Client: The target is a MerR family transcriptional regulator from Thomasclavelia ramosa, and the site is a mostly helical surface in the middle to later part of its chain.

The target sequence is: MGYTIREVSEILKIPVSTIRYYENLGLLPVIQRIEGKRVFTNENITDLKRIKKLKDMGMTLKDIKNFNQLYSKGKLSFEQKIMILDQQHTVIIEQIEELQHTLEIIETERLKYSNIINKNHTAIICS

The starting design, a 79-residue minibinder, is: NEKKRIKTKKLIKKLVKLEWKLINLMDSPDSGSPKTKKKIKKVIKKMLKVIKELSKSPSKAAKHAVKAGLRMIKFALNN

Predicted structure:
């Protein structure tokens, strides 16, 4: 039993264009075509669910491709899956630190303008 | 300082790249061959150099990267 790309898009809440993009990047195994139409199997749906999950965790498409190639060959032990998640955990911590740094810059700039406003008010009163 | 923050970010990126290289070598069809084992040891040596530099960083990301990288090296040496 097979699914059309529109049915898969509705089931997974993934836009049709995104599913085509993943196929073109080679993230999916070969999608069967019957009389020129894509036919998605239950296995293809499971693959797409995994891709979406990894993408939602912030993994790059390059790293998702590497993961899927190893996963589909049954090569990834549970220990290796945990190690890949630890890697992604590090990446996310670094991103949080970058955003915190950016927030500090914004706060410093805001204070600079606030001080200019207060200085102008003081200058008016003292003049 | 900004130079140290940029250095730490670059070192984390380098370690992540080496970790993927290590995983792919360990899961290759010829992972047991002397040639592949030599490549694995070479990657581990590079990882340890990066980890040593990252250990000097106070950042939370660097500390987590060191811990995770050492765990991966330990796994590779035991398998």
């Amino acid at each position: 039993m097979g699914y059309t790309i529109r049915e898969v898009s509705e089931i997974l809440k993934i836009p049709v264009s995104t599913i085509r993009y993943y196929e073109n990047l080679g993230l999916l195994p070969v999608i069967q075509r019957i009389e020129g139409k894509r036919v998605f199997t239950n296995e293809n749906i499971t693959d797409l669910k995994r891709i979406k999950k990894l993408k939602d965790m912030g993994m790059t498409l390059k790293d998702i491709k590497n993961f899927n190639q190893l996963y589909s060959k049954g090569k990834l032990s549970f220990e290796q899956k945990i190690m890949i998640l630890d890697q992604q955990h590090t990446v996310i911590i670094e991103q949080i630190e970058e955003l915190q740094h950016t927030l500090e810059i914004i706060e410093t700039e805001r204070l600079k303008y606030s001080n200019i406003i207060n200085k102008n008010h003081t200058a008016i009163i003292c003049s | 300082n900004e130079k140290k923050r940029i250095k730490t970010k670059k070192l984390i990126k380098k370690l992540v790249k080496l970790e993927w290289k290590l995983i792919n070598l360990m899961d290759s069809p010829d992972s047991g061959s002397p040639k592949t084992k030599k490549k694995i040891k070479k990657v581990i040596k590079k990882m340890l150099k990066v980890i040593k530099e990252l250990s000097k960083s106070p950042s939370k990301a660097a500390k987590h990267a060191v811990k995770a990288g050492l765990r991966m090296i330990k796994f590779a040496l035991n398998n």

Consultant: That binder meets the target through its first and third helices. All structures and binding effects here are computed predictions, not measurements.

Client: What does A61→K in the binder do to binding strength?

Consultant: Predicted strength drops sharply. A61, in helix 3, nestles against target I93 and E94 and makes a backbone hydrogen bond to E97. With lysine there is no reliable docking, probably because a long side chain cannot fit there.

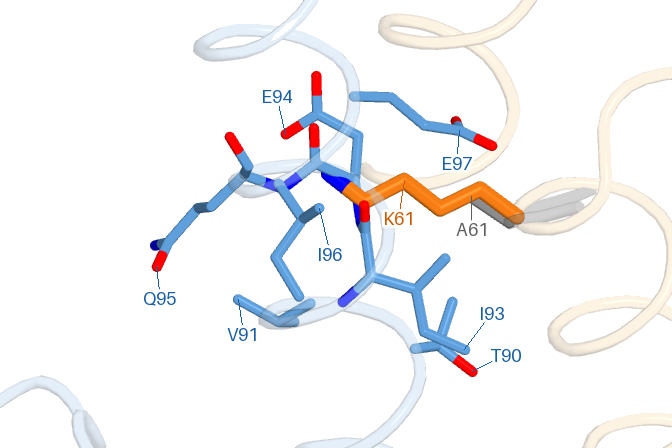
A61→K overlaid on the earlier pose near target I93, E94 and E97, with the old side chain gray, the new one orange and target residues blue. Dashes in these pictures mark polar contacts in a single prediction; a bond that most other predictions lack is treated as absent in the text.

Client: How does the E2→S mutant bind compared with the starting design?

Consultant: It is predicted to bind about equally. E2, in helix 1, only grazes target H101, and serine makes no lasting contact, so little seems to be lost.

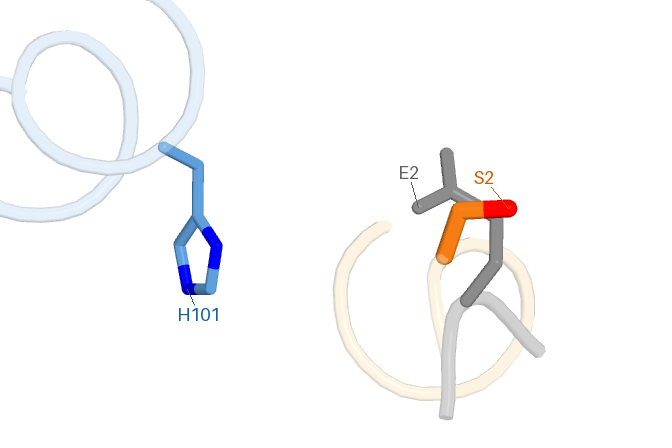
E2→S beside target H101.

Client: True or false: A65→I would outperform the starting design.

Consultant: False, it is expected to underperform. A65, in helix 3, lightly brushes target T90, and the isoleucine mutant has no dependable placement. A bulky, branched side chain may crowd this spot.

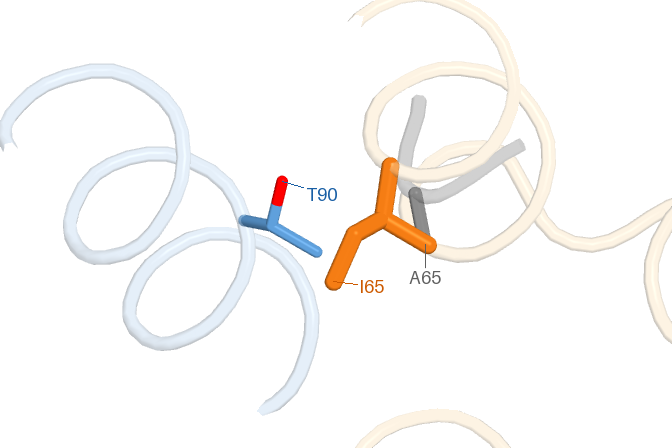
A65→I beside target T90.

Client: True or false: I23→L + K60→E + F75→Y binds less tightly than the starting design.

Consultant: False; it is predicted to bind more tightly and becomes the best design so far. In helix 1, L23 keeps isoleucine's contact with target I84 and adds Q80. In helix 3, E60 retains the backbone hydrogen bond to target E97 but loses lysine's contact with I93. Binder Y75 still lies against target E79, Q80 and M83, adding a hydrogen bond to S77. Binder S59 also gains one to target E97. With three simultaneous substitutions, none can take the credit alone.

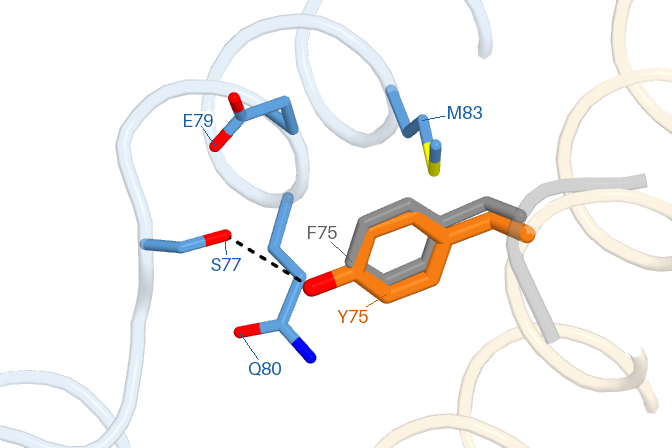
F75→Y among target S77, E79, Q80 and M83.

Client: Carrying those three forward, does E2→K tighten or loosen the complex?

Consultant: Neither; modelled binding is about the same. Binder E2 now hydrogen-bonds to target H101, while lysine finds no stable partner, so that bond appears dispensable.

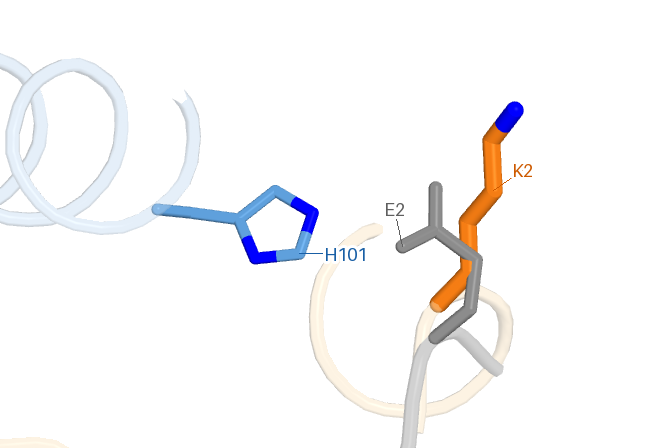
E2→K beside target H101.

Client: If we introduce K9→N, should we expect improvement?

Consultant: No, expect a decline. Both side chains rest against target E94 from helix 1, and asparagine even adds a hydrogen bond to E98. The likely cost is losing a positive charge beside those two glutamates.

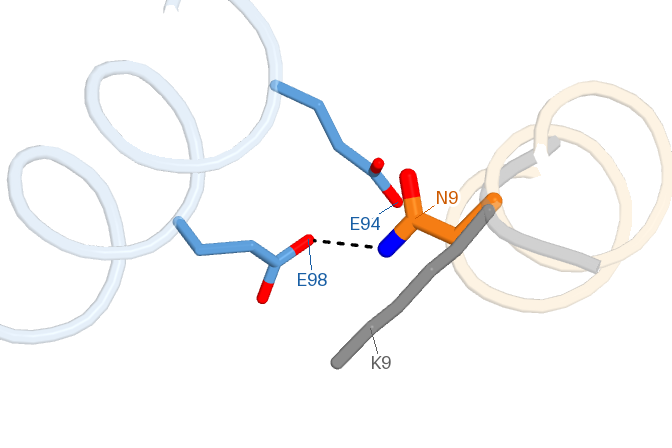
K9→N beside target E94 and E98.

Client: What is the impact of K9→V + L23→I + R71→V?

Consultant: Predicted binding strength falls steeply. Beforehand, binder K9 touches target E94, L23 meets target Q80 and I84, and R71, in helix 3, forms a salt bridge with target D86. The mutant has no convincing bound arrangement. Removing two positive charges facing an acidic surface is a plausible cause, though the individual effects cannot be separated.

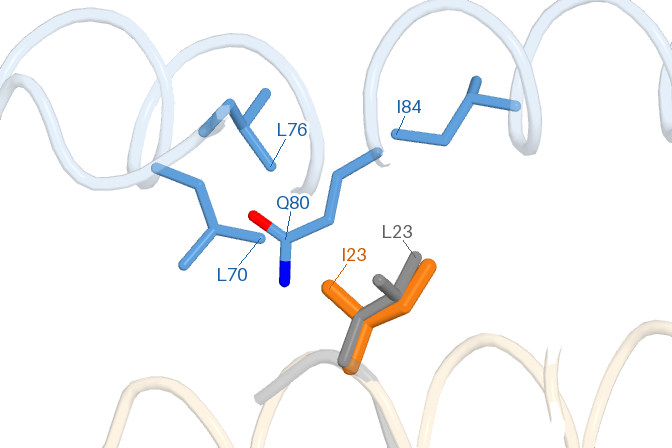
L23→I among target L70, L76, Q80 and I84.

Client: How does A65→G compare with the best design so far?

Consultant: It binds more tightly in the model, so G65 is kept. Glycine, like alanine, only skims target T90, so contacts do not explain the gain. Since isoleucine does worse here, less bulk may let the helices settle together more comfortably.

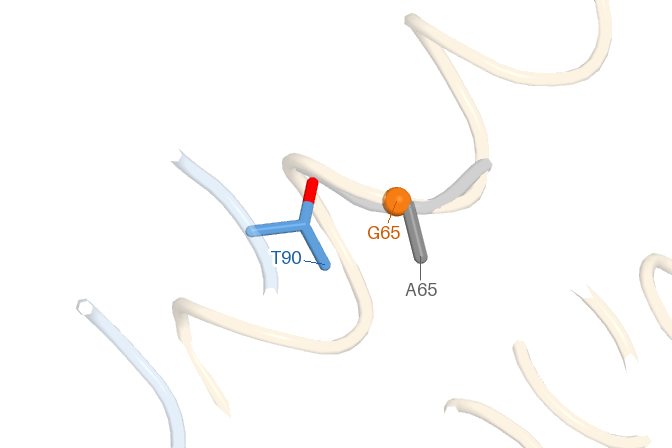
A65→G beside target T90.

Client: True or false: A68→S would outperform that design.

Consultant: False, the two roughly tie in the predictions, and A68 stays. Either helix 3 residue makes only glancing contact with target D86 and T90, and the hydroxyl brings no evident benefit.

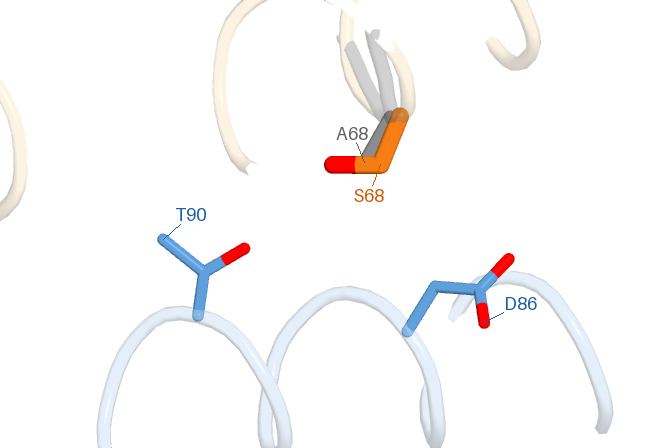
A68→S near target D86 and T90.

Client: True or false: E60→D binds less tightly than the best design so far.

Consultant: False; predicted binding is roughly equal, and E60 remains. Both residues hydrogen-bond to target E97 through the backbone, which may explain the tolerance. Aspartate puts its negative charge close to E97 without an apparent penalty.

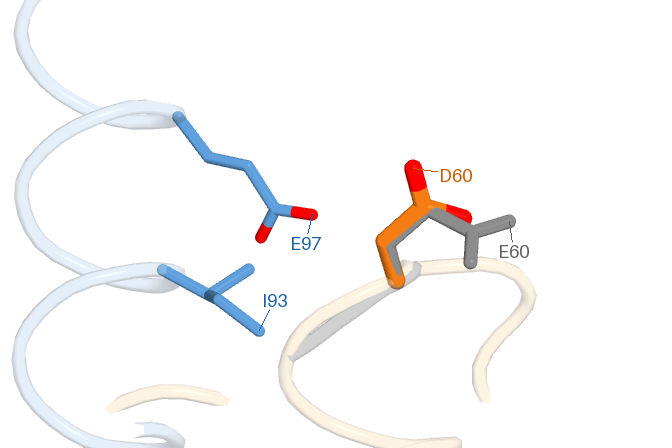
E60→D near target I93 and E97.

Client: Does W20→T tighten or loosen the complex?

Consultant: It greatly loosens the modelled complex. W20, in helix 1, spreads across target M59, D63, N66, F67, I84 and Q87, hydrogen-bonding to D63 and Q87. Threonine keeps only a bond to Q87. Binder V16 gains a backbone hydrogen bond to that glutamine, but binder I12 and L23 lose contact with target T90 and I84, respectively. The large ring appears to be an anchor that threonine cannot replace.

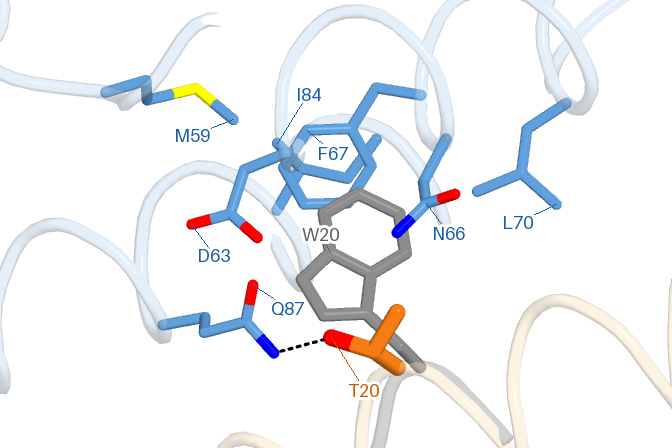
W20→T among target M59, D63, N66, F67, I84 and Q87.

Client: Should we expect improvement from E19→D + E60→L + Y75→F?

Consultant: No, expect a large decline. In the best design so far, E19 in helix 1 hydrogen-bonds to target Q87, E60 makes its backbone bond to target E97, and Y75 bonds to target S77. The mutant cannot be placed with confidence. Aspartate might fall short of Q87, or leucine might suit its polar surroundings poorly, but neither effect is isolated.

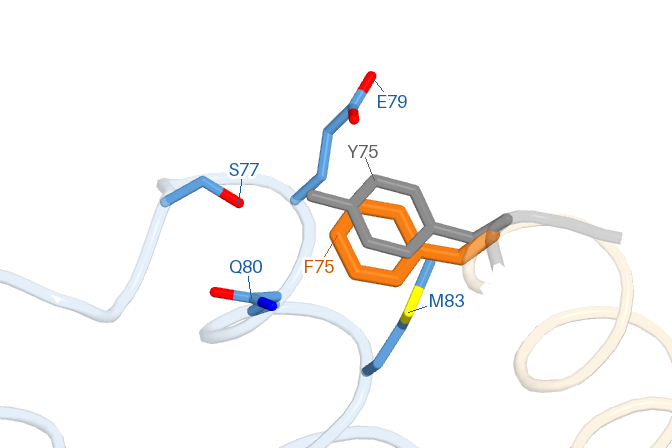
Y75→F overlaid on the earlier pose near target S77, E79, Q80 and M83.

Client: What does Y75→F alone do to binding strength?

Consultant: Predicted strength is essentially unaffected, and Y75 stays. Phenylalanine loses the bond to target S77 but still lies against E79, Q80 and M83, so the ring seems sufficient. This suggests the preceding decline involves E19→D, E60→L or the combination.

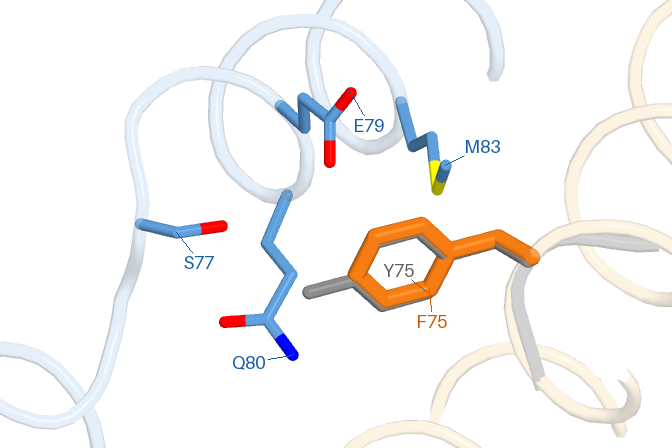
Y75→F among target S77, E79, Q80 and M83.

Client: Describe how A61→L binds compared with the best design so far.

Consultant: It is predicted to bind far more weakly. Alanine's close fit against target I93 and E94, with its backbone bond to E97, gives way to an uncertain placement. Greasy leucine and charged lysine both fare badly, which points to size as the problem.

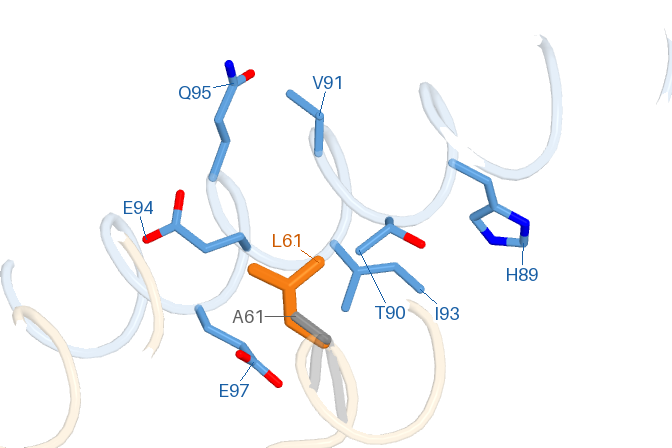
A61→L overlaid on the earlier pose near target T90, I93, E94 and E97.

Client: True or false: D27→K would outperform the best design so far.

Consultant: True, it is predicted to do better, and K27 is kept. D27, in helix 1, touches target L70 and K75. Lysine lies along target L70, K73, G74 and L76 and hydrogen-bonds to the backbone of K75. Its length and amino group probably suit this helix end and loop. Nearby, binder N24 gains hydrogen bonds to target K73, and binder L23 shifts from target Q80 and I84 to L70. Binder Y75 loses its bond to target S77.

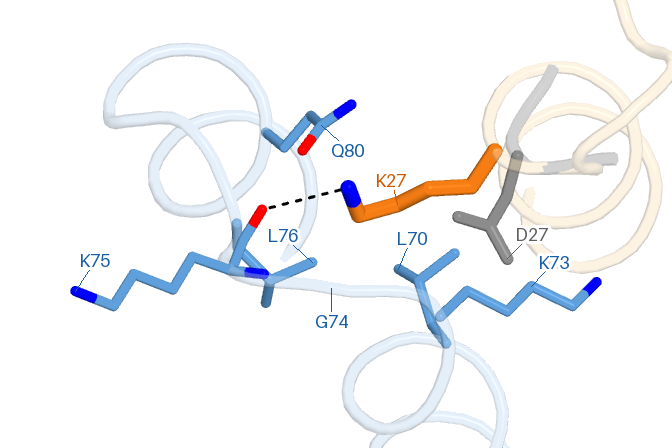
D27→K beside target L70, K73, G74, K75 and L76.

Client: True or false: W20→E binds less tightly than that design.

Consultant: True, far less tightly in the model. Tryptophan's broad contact and hydrogen bonds to target D63 and Q87 give way to no trustworthy docking. Like threonine, glutamate presumably cannot cover target M59, F67 and I84, and it may also repel D63.

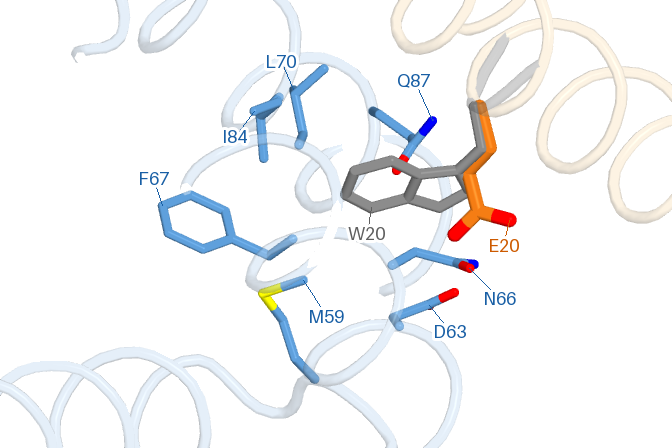
W20→E overlaid on the earlier pose among target M59, D63, F67, I84 and Q87.

Client: Which design is best overall?

Consultant: The one carrying I23→L + D27→K + K60→E + A65→G + F75→Y. It is predicted to bind far better than the starting design, with a confidently modelled interface.

Its sequence is: NEKKRIKTKKLIKKLVKLEWKLLNLMKSPDSGSPKTKKKIKKVIKKMLKVIKELSKSPSEAAKHGVKAGLRMIKYALNN

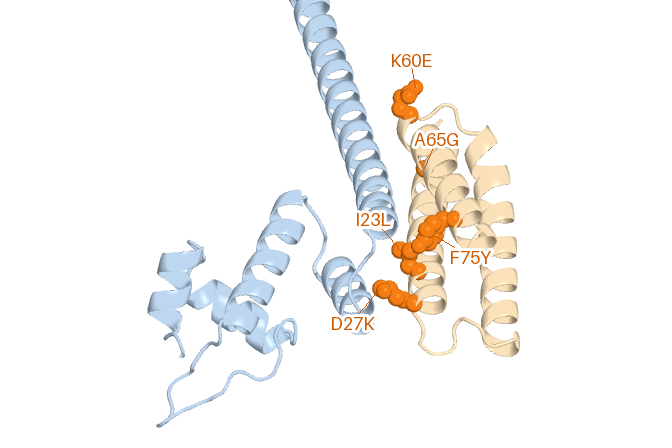
The whole final complex, with the target pale blue, the binder pale orange and side chains that differ from the start as orange spheres.

Client: What does this target want from a binder?

Consultant: On helix 1, the predictions favor tryptophan at 20 to cover the patch around target F67 and I84, and lysine at 27 to reach the target's loop. They also favor lysine at 9, which joins binder R5 in forming salt bridges to target E98 in the final design. Binder E19, L23 and N24 add contacts whose separate worth is untested.

On helix 3, they favor very small residues facing the target helix: alanine at 61 and glycine at 65. Either tyrosine or phenylalanine serves at 75, beside target M83. Binder H64 hydrogen-bonds to target H89 and T90, and binder R71 pairs with target D86, though neither is tested alone. Binder positions 2, 60 and 68 tolerate the single polar substitutions tried.

The predictions argue against adding bulk at 61 or 65, removing the positive charge at 9, or trading the ring at 20 for a small or acidic side chain.